User: The target is a bacterial cytochrome b5: MKVFTKEELSKHNGKNNVLAYIAYKGKVYDVSQSFLWRRGSHQVLHEAGKDLTRELEEAPHGPELLERVPIIGILEPD

The starting binder is an antibody Fv: VH: EVKLEESGGGLVQPGGSMKLSCVASGFTDSLYAVNWVRQSPEKGLEWVAEILVIGDEAVTYYAESVKGRFTISSDKSKRSVYLQMNNLRAEDTGIYFCSLEIHNGIYWGQGTLVTVSS VL: QAVVTQESALTTSPGETVTLTCRSSTGAVTITNHPNWVQEKPDHLFTGLIGGTSNRVPGVPARFSGSLIGDKAALTITGAQTDDEAIYFCALFEDDEFVFGGGTKLTVL

In silico complex, binder last:
Amino acid sequence: MKVFTKEELSKHNGKNNVLAYIAYKGKVYDVSQSFLWRRGSHQVLHEAGKDLTRELEEAPHGPELLERVPIIGILEPD
Amino acid sequence: EVKLEESGGGLVQPGGSMKLSCVASGFTDSLYAVNWVRQSPEKGLEWVAEILVIGDEAVTYYAESVKGRFTISSDKSKRSVYLQMNNLRAEDTGIYFCSLEIHNGIYWGQGTLVTVSS
Amino acid sequence: QAVVTQESALTTSPGETVTLTCRSSTGAVTITNHPNWVQEKPDHLFTGLIGGTSNRVPGVPARFSGSLIGDKAALTITGAQTDDEAIYFCALFEDDEFVFGGGTKLTVL
């Protein structure tokens, strides 16, 4: 699996026809085909291109937003 | 089986108001989107509005041509989505469909006719 | 606003493979445009076929497949049947809105 830095992840924010990625619990997910993330951000959850582990664990239905979303890599440990 | 049923269409004068309903059943997803799409001979299929439902919360989006005049909303307890249409114009005439997007695809209702004419 | 362009009409025969295309005026179609395909039969009976570029809706026959070919989205019918005669619309997500093409009238003779 590919290892992403936080800088590499941040380039995939889903805006201006860029692919949308998020990280959750050290794994990087490709949310580009998800209708939930279609506009590059999700006003309920947060913007793509970030490690959203804390945000998704704190949000109602947070981890459910990643069901059936492909994992494409890992996030470099701090 | 996913089923969508639109209702509430009819004849209305320019400047009038109308509320459409879409009842959706046959799915258990708590994360889904419902879109209103209209069809007319002059413009074909035209996206109108979307409500993205995330559990007990929702986010709404509108086509530029309807912003400020149309409001999309949902009532989870009735498994319903609504389109409130105000200040209607002749160019809003068409067959209005709701469509549901869930994890496994997109489903369409049968449509309800809205005619805006004096 | 983007203009989404489809062939106005195509003719095929039972058993043949036919490909319908969907082009955007703003550039190449990618997965971020969320290409969707929907079939219309008389009297305004719409059936979703393909979502998210290639995801077939449950119950849609396997002969329908979605893809990206070059800079366009494509719907391919492998082994066309007479009841596939219909109008096929694509929709592309552009500038925070879905934009529909004009539809392709498919005739199966």
């Amino acid at each position: 699996m590919k290892v992403f830095t936080k800088e590499e992840l941040s380039k995939h924010n889903g805006k201006n026809n860029v692919l949308a990625y998020i990280a959750y619990k050290g794994k990087v997910y490709d949310v580009s085909q998800s209708f939930l993330w279609r506009r590059g951000s999700h006003q309920v959850l947060h913007e793509a291109g970030k490690d959203l582990t804390r945000e998704l664990e704190e949000a109602p239905h947070g981890p459910e937003l990643l069901e059936r979303v492909p994992i494409i890599g890992i996030l470099e440990p701090d | 089986e996913v089923k969508l049923e639109e209702s509430g269409g009819g004849l209305v004068q320019p400047g009038g108001s109308m509320k459409l309903s879409c009842v959706a059943s046959g799915f258990t997803d708590s994360l889904y989107a419902v879109n209103w799409v209209r069809q007319s001979p002059e413009k074909g299929l035209e996206w109108v509005a979307e409500i993205l439902v995330i559990g007990d919360e929702a986010v709404t989006y509108y086509a530029e041509s309807v912003k400020g005049r149309f409001t999309i909303s949902s009532d989870k307890s009735k498994r319903s989505v609504y389109l409130q249409m105000n200040n209607l114009r002749a160019e809003d005439t068409g067959i209005y469909f709701c469509s549901l997007e869930i994890h496994n695809g997109i489903y369409w209702g049968q449509g309800t006719l809205v005619t805006v004419s004096s | 606003q983007a203009v989404v362009t489809q062939e106005s009409a195509l003719t095929t025969s039972p058993g043949e493979t036919v490909t319908l295309t969907c082009r955007s005026s703003t550039g190449a179609v990618t997965i971020t445009n969320h290409p969707n395909w929907v079939q219309e039969k008389p009297d305004h009976l719409f059936t979703g076929l393909i979502g998210g570029t290639s995801n077939r809706v449950p119950g849609v026959p396997a002969r329908f497949s979605g893809s990206l070919i070059g800079d366009k989205a494509a719907l391919t019918i492998t082994g066309a049947q007479t009841d596939d005669e219909a109008i096929y619309f694509c929709a592309l997500f552009e500038d925070d809105e879905f934009v529909f093409g004009g539809g392709t009238k498919l005739t199966v003779l």

Where does it sit?

Advisor: It covers a site made mostly of loops. Target Phe35, Leu36, Val44 and Leu65 offer nonpolar surface to the heavy chain, while target Leu19 and Gln33 meet the light chain. Target Arg38 and Arg39 are held between the two, by salt bridges from heavy Glu50 and Glu101 and by aromatic side chains.

Numbering is sequential along each chain and follows no antibody scheme. Every structure and outcome here is a computed prediction, with no measured affinity behind it.

User: What does heavy L31Y do in the first round?

Advisor: It is expected to give a stronger binder and becomes the baseline, the best design so far, on which the next substitution is made and judged. In CDR-H1, heavy Leu31 lies against target Leu36, Glu64 and Leu65. Tyrosine keeps both leucines, trades Glu64 for Pro60 and hydrogen-bonds to that proline's backbone. The ring probably preserves the nonpolar fit while its hydroxyl adds a polar anchor.

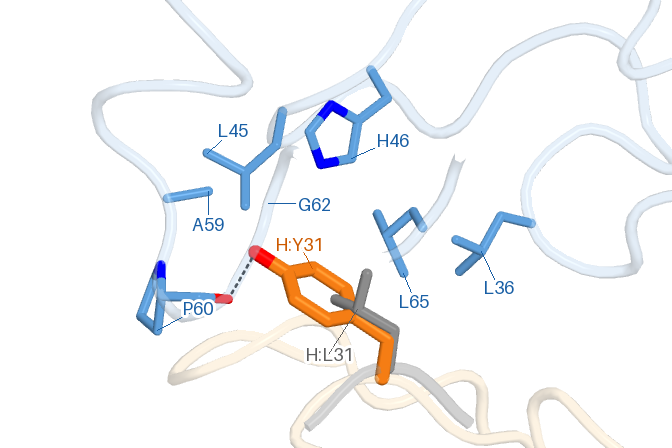
Heavy L31Y near target Leu36, Pro60 and Leu65, with the old side chain gray, the new one orange and target residues blue. Dashes in these pictures mark polar contacts in a single prediction; a bond that most other predictions lack is treated as absent in the text.

User: What about light T32Q, G52T and N55T?

Advisor: Predicted binding is about the same, so the baseline stays. Light Gln32 keeps threonine's contacts with target Asn17 and Leu19 and adds a hydrogen bond to the Val18 backbone. In CDR-L2, light residue 52 still only grazes target Gln33, and light residue 55 loses its faint contact there. Nearby, light Thr53 gains a hydrogen bond to Gln33. Extra hydrogen bonds need not help, perhaps because they replace bonds to water.

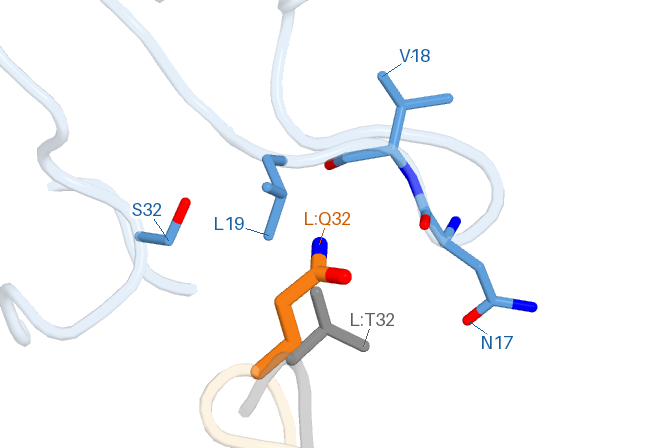
Light T32Q beside target Asn17, Val18 and Leu19.

User: And heavy S30T and Y32T with light N55I?

Advisor: The result should be a comparable binder, and it is not kept. Heavy Thr30 rests more fully on target His61 than serine does. Heavy residue 32 stays at the fringe of target Phe35, as light residue 55 does with target Gln33. These look like rim positions with little riding on them.

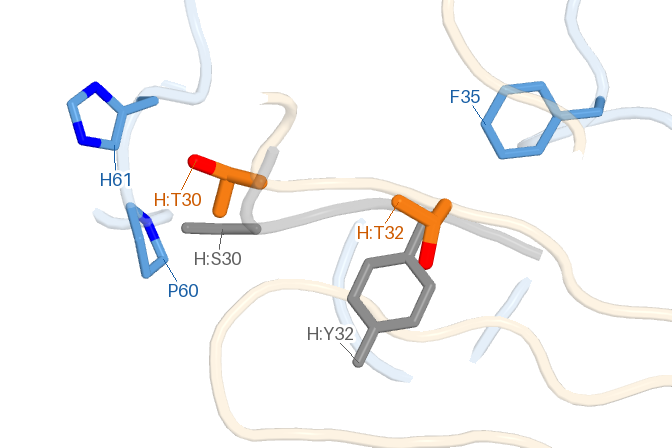
Heavy S30T and Y32T with target Phe35, Pro60 and His61.

User: How does heavy E57R fare with light G52S and T53I?

Advisor: This is expected to be a weaker binder, so the baseline holds. Heavy Arg57 touches target Val44 as glutamate does. Both light substitutions turn glancing contacts with target Gln33 into closer ones, and the serine hydrogen-bonds to its backbone. However, light Asp96 stops resting against target Arg39. That loss, or added positive charge facing an arginine-bearing site, may outweigh the gains, but no substitution is isolated.

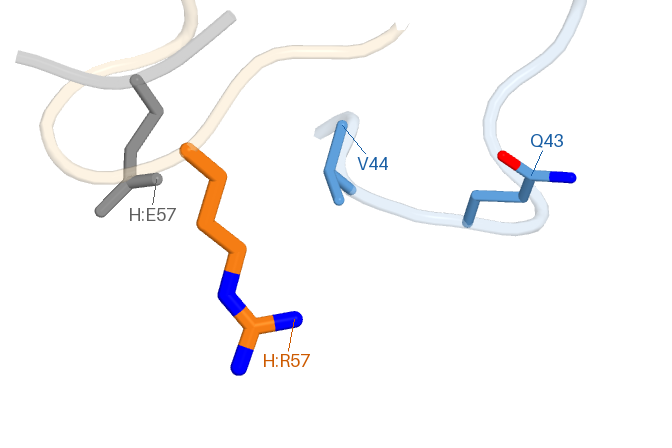
Heavy E57R next to target Gln43 and Val44.

User: What happens with heavy A58S alone?

Advisor: Expected binding is essentially unchanged, and alanine stays. Neither side chain makes a lasting target contact from this CDR-H2 position, so the added hydroxyl seems to have nothing to act on.

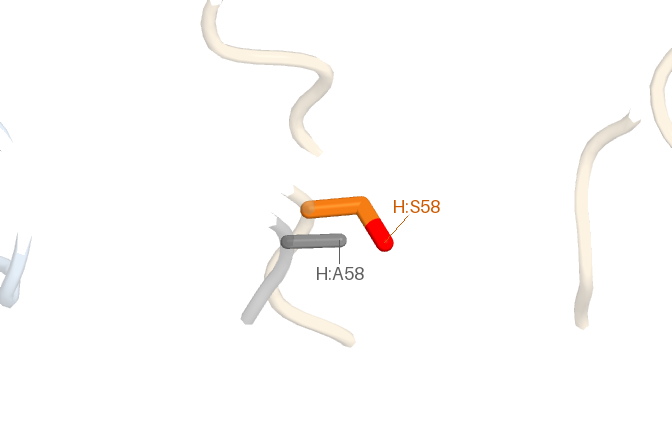
Heavy A58S, with no target residue close enough to draw.

User: And light I31V?

Advisor: It is modelled as an equivalent binder and is not adopted. In this baseline, light Ile31 of CDR-L1 touches target Leu19 and Ser32, whereas the shorter valine touches Gln33. Light Thr53 gains a hydrogen bond to Gln33 and light Thr32 loses target Asn17, so the changes may cancel.

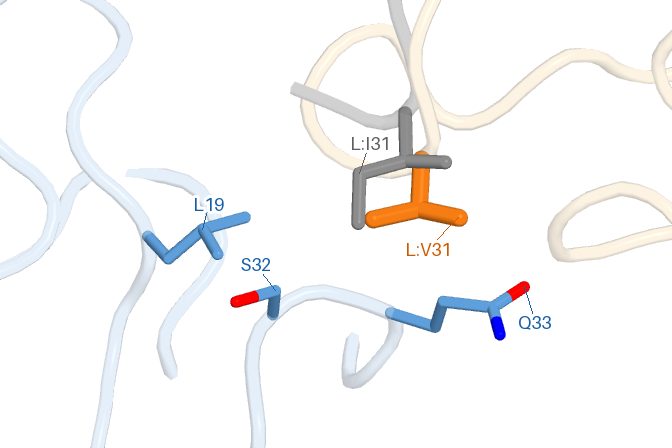
Light I31V among target Leu19, Ser32 and Gln33.

User: What comes of heavy L52G and I54V with light F98W?

Advisor: A stronger binder is predicted, and all three enter the baseline. Heavy Gly52 gives up leucine's contact with target Phe35. Heavy Val54 keeps target His42 and adds Val44, while light Trp98 lies against target Arg38 as phenylalanine does. Elsewhere, heavy Tyr31 reaches target His42 and heavy Val59 meets target Gln43.

A slimmer CDR-H2 may let that target loop settle closer, and tryptophan's broad, electron-rich ring generally suits arginine. The credit belongs to the set.

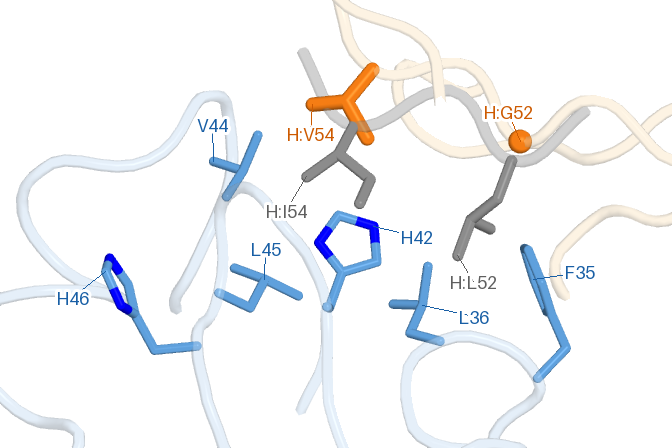
Heavy I54V and L52G near target Phe35, His42 and Val44.

User: How about heavy A58S together with light H34F?

Advisor: The pair is expected to make a stronger binder, and both are carried forward. Heavy residue 58 only skims target Gln43 either way. Light His34 hydrogen-bonds to the target Ser32 backbone and touches Gln33 and Arg38. Phenylalanine loses that bond but lies across Ser32, Gln33, Ser34 and Arg38. Since heavy A58S alone is neutral on an earlier baseline, light Phe34 is the likelier cause, perhaps through broader packing.

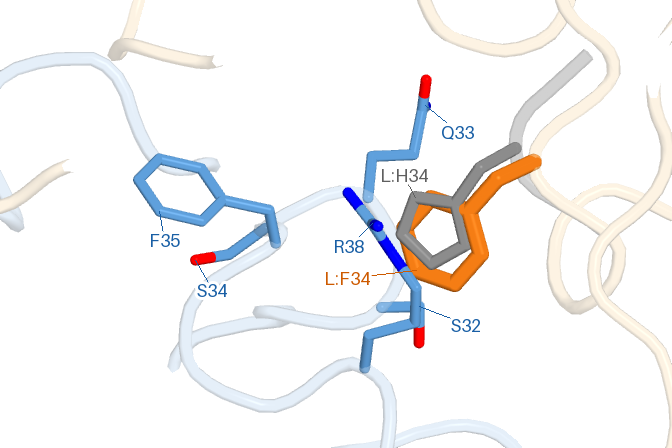
Light H34F with target Ser32, Gln33, Ser34 and Arg38.

User: What do heavy Y31D and E57T with light F34Y do?

Advisor: They yield a much weaker predicted binder and are dropped. Heavy Tyr31 spans target Leu36, His42, Leu45, Pro60 and Leu65. Aspartate retains only Leu36 and loses the backbone hydrogen bond. Heavy Thr57 lets go of target Val44, while light Tyr34 bonds to the target Ser32 backbone but loses Seri34's neighbouring contact. A short, charged group in a largely nonpolar patch is a plausible cause, although the other substitutions may contribute.

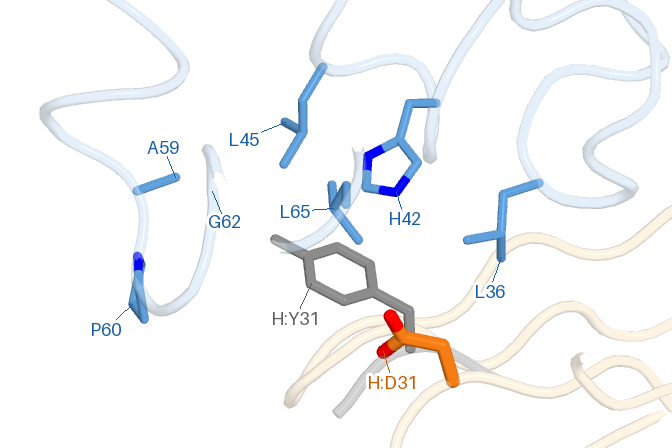
Heavy Y31D amid target Leu36, His42, Leu45, Pro60 and Leu65.

User: And heavy Y31R with heavy S58R?

Advisor: This is expected to be a far weaker binder, leaving the baseline in place. Heavy Arg31 keeps target Leu36, bonds to the Glu64 backbone and forms a salt bridge with Glu67, but abandons tyrosine's other partners. Heavy Arg58 loses serine's slight touch on target Gln43, and the binder shifts on the target. The new salt bridge apparently cannot make up for the lost ring contacts, though the two arginines are not judged separately.

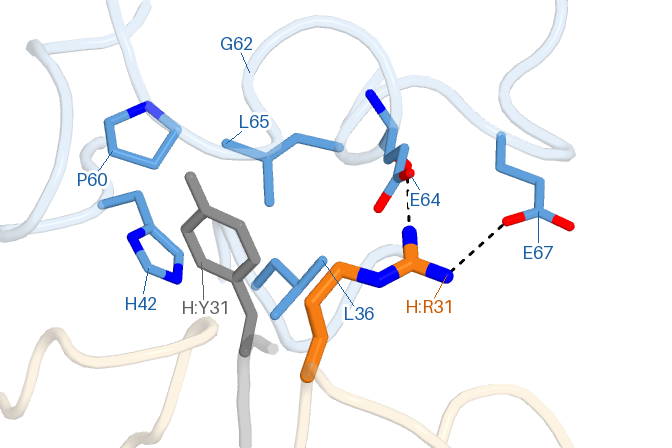
Heavy Y31R with target Leu36, Pro60, Glu64 and Glu67.

User: What about a round with heavy E101R and light I31L?

Advisor: Predicted binding is much weaker, and neither is kept. Light Leu31 touches target Leu19 just as isoleucine does. In CDR-H3, heavy Arg101 still meets target Phe35, but glutamate's salt bridge to Arg38 is gone. The pose moves, heavy Tyr31 loses target His42 and Leu45, and light Asp96 loses its backbone hydrogen bond to target Arg39. Reversing a charge beside Arg38 is the more probable cause.

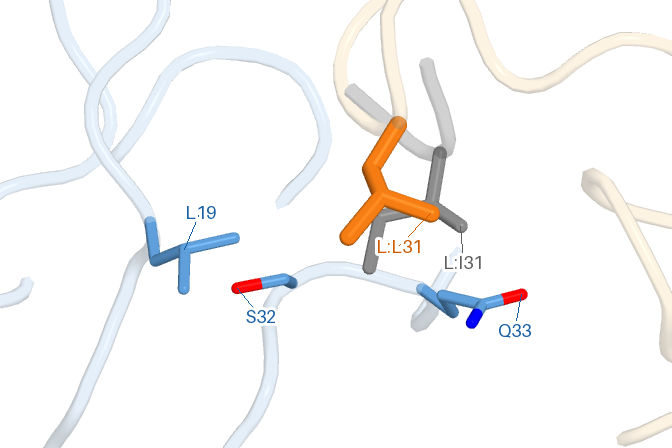
Light I31L beside target Leu19, Ser32 and Gln33.

User: How does heavy I102W turn out?

Advisor: A far weaker binder is expected, so isoleucine remains. Heavy Ile102 only brushes target Phe35, and tryptophan only brushes Glu64. The larger change is in CDR-H1, which gains contacts with target His61 and Glu64 while heavy Tyr31 loses target Leu36, His42 and Leu45. Bulk in CDR-H3 seems to dislodge the tyrosine indirectly.

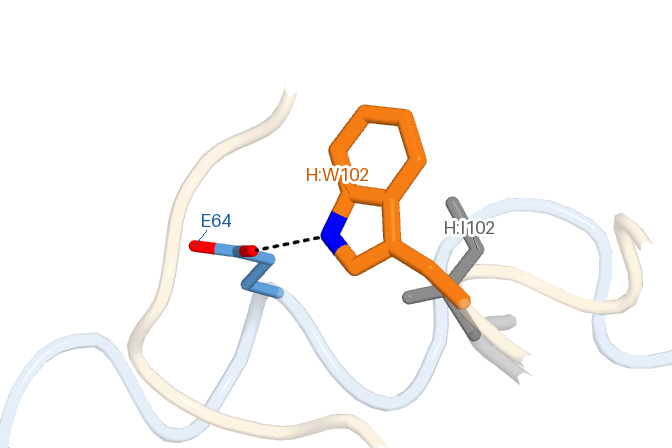
Heavy I102W and target Glu64.

User: And heavy V54Y?

Advisor: It makes a much weaker binder in the predictions and is set aside. Heavy Val54 sits against target Val44 and Pro60. Tyrosine keeps Val44 but exchanges Pro60 for His42, and heavy Tyr31 loses target Leu45. A second large ring may crowd the patch that heavy Tyr31 already occupies.

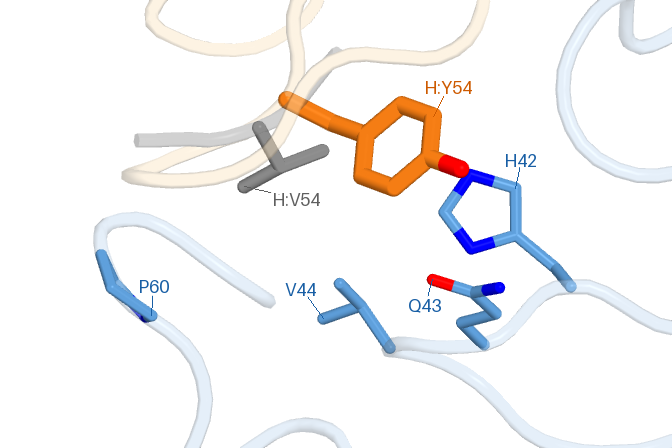
Heavy V54Y near target His42, Val44 and Pro60.

User: What does light T32V do?

Advisor: It is expected to be a stronger binder and becomes the baseline. Valine has nearly threonine's shape, with a methyl in place of the hydroxyl, and touches the same target residues, Asn17 and Leu19. Neighbouring light Ile31 gains target Gln33. A fully nonpolar side chain probably suits Leu19 better, with no hydroxyl to strip of water.

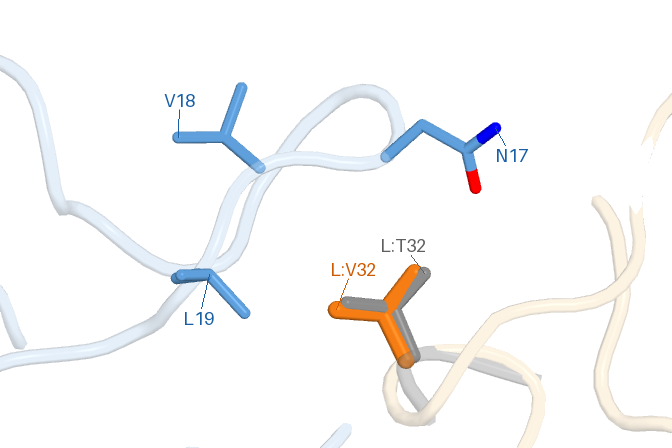
Light T32V with target Asn17, Val18 and Leu19.

User: What about heavy S30D and H103P with light D96L?

Advisor: Together they give a far weaker modelled binder, and the baseline stands. Heavy residue 30 remains marginal near target His61. Heavy Pro103 lies closer against target Phe35 than histidine does. Light Leu96 keeps the backbone bond to target Arg39 but loses its packing there. Heavy Tyr31, Val54 and Glu57 lose target Leu45, Pro60 and Val44, respectively. Proline may distort CDR-H3, but this round cannot assign the blame.

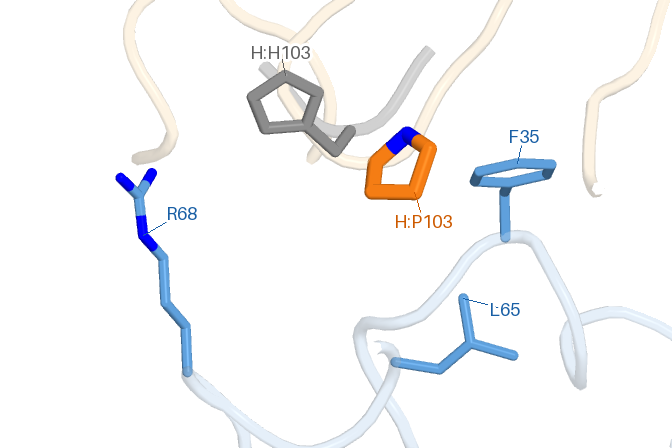
Heavy H103P near target Phe35, Leu65 and Arg68.

User: And heavy A33N with light G52N?

Advisor: Much weaker binding is predicted, so both are discarded. Heavy Asn33 meets target Phe35 as alanine does, and light Asn52 turns a passing contact with target Gln33 into a hydrogen bond to its backbone. The contacts do not explain the drop. Burying a larger, polar group against Phe35 is one possibility.

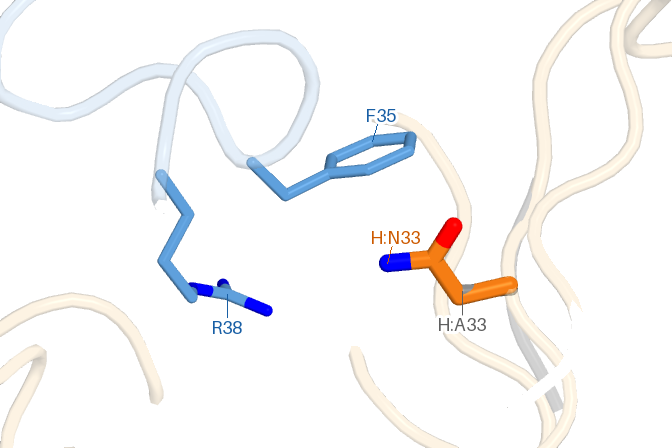
Heavy A33N beside target Phe35 and Arg38.

User: How does light I31V behave on the present baseline?

Advisor: It is expected to be neither a stronger nor a weaker binder, and isoleucine stays. Valine keeps target Gln33 and loses Leu19, a contact that seems dispensable, perhaps because light Val32 also covers it.

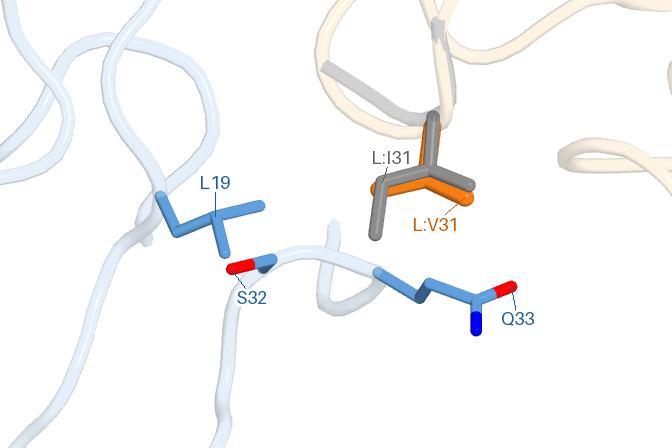
Light I31V next to target Leu19, Ser32 and Gln33.

User: And light I31V combined with light V57T and D96L?

Advisor: Predicted binding is about level, leaving the baseline unchanged. Light Val31 again loses target Leu19, and light residue 57 has no consistent target contact in either form. Light Leu96 keeps both the packing and the backbone bond with target Arg39, and light Phe34 gains target Phe35. A backbone bond needs no particular side chain, which may explain the tolerance. It also suggests that the earlier drop involving light D96L owes more to heavy S30D or H103P.

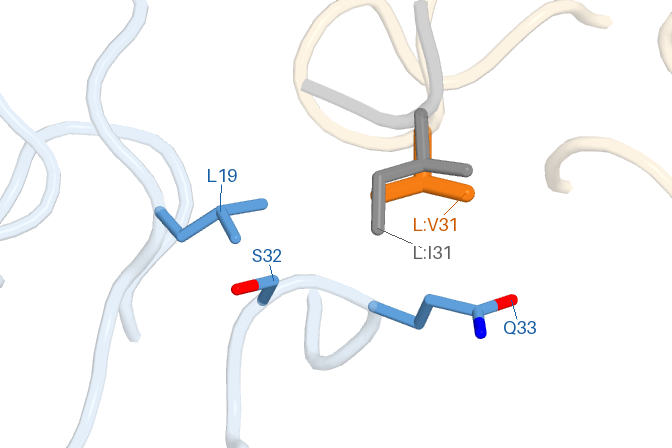
Light I31V with target Leu19, Ser32 and Gln33 around it.

User: Which design is best overall?

Advisor: The one carrying heavy L31Y, L52G, I54V and A58S with light T32V, H34F and F98W. It is expected to be a far stronger binder than the start, and its interface is modelled with confidence.

Its sequence is: VH: EVKLEESGGGLVQPGGSMKLSCVASGFTDSYYAVNWVRQSPEKGLEWVAEIGVVGDESVTYYAESVKGRFTISSDKSKRSVYLQMNNLRAEDTGIYFCSLEIHNGIYWGQGTLVTVSS VL: QAVVTQESALTTSPGETVTLTCRSSTGAVTIVNFPNWVQEKPDHLFTGLIGGTSNRVPGVPARFSGSLIGDKAALTITGAQTDDEAIYFCALFEDDEWVFGGGTKLTVL

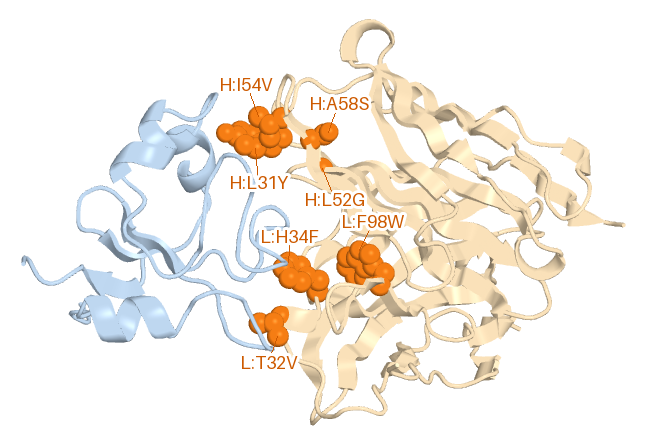
The whole final complex, with the target pale blue, the binder pale orange and side chains that differ from the start as orange spheres.

User: What does this target want from a binder?

Advisor: The predictions favor tyrosine at heavy 31, spanning target Leu36, His42, Leu45, Pro60 and Leu65 and bonding to the Pro60 backbone. Around it they favor small side chains: alanine at heavy 33 against target Phe35, and glycine and valine at heavy 52 and 54, whose benefit appears only alongside light Trp98.

For target Arg38 and Arg39, the favored design supplies acids, heavy Glu101 and Glu50, and aromatic faces from light Phe34, Phe93 and Trp98 and heavy Tyr61. At target Leu19, nonpolar valine is preferred at light 32, while light 31 accepts isoleucine or valine.

The predictions argue against bulky rings at heavy 54 and 102. Less directly, because these come in combinations, they also disfavor a charge at heavy 31, arginine at heavy 57 or 101, asparagine at heavy 33 and proline at heavy 103. An added hydrogen bond is no guarantee of a gain, and most of the large predicted losses come with heavy Tyr31 being replaced or losing part of its patch.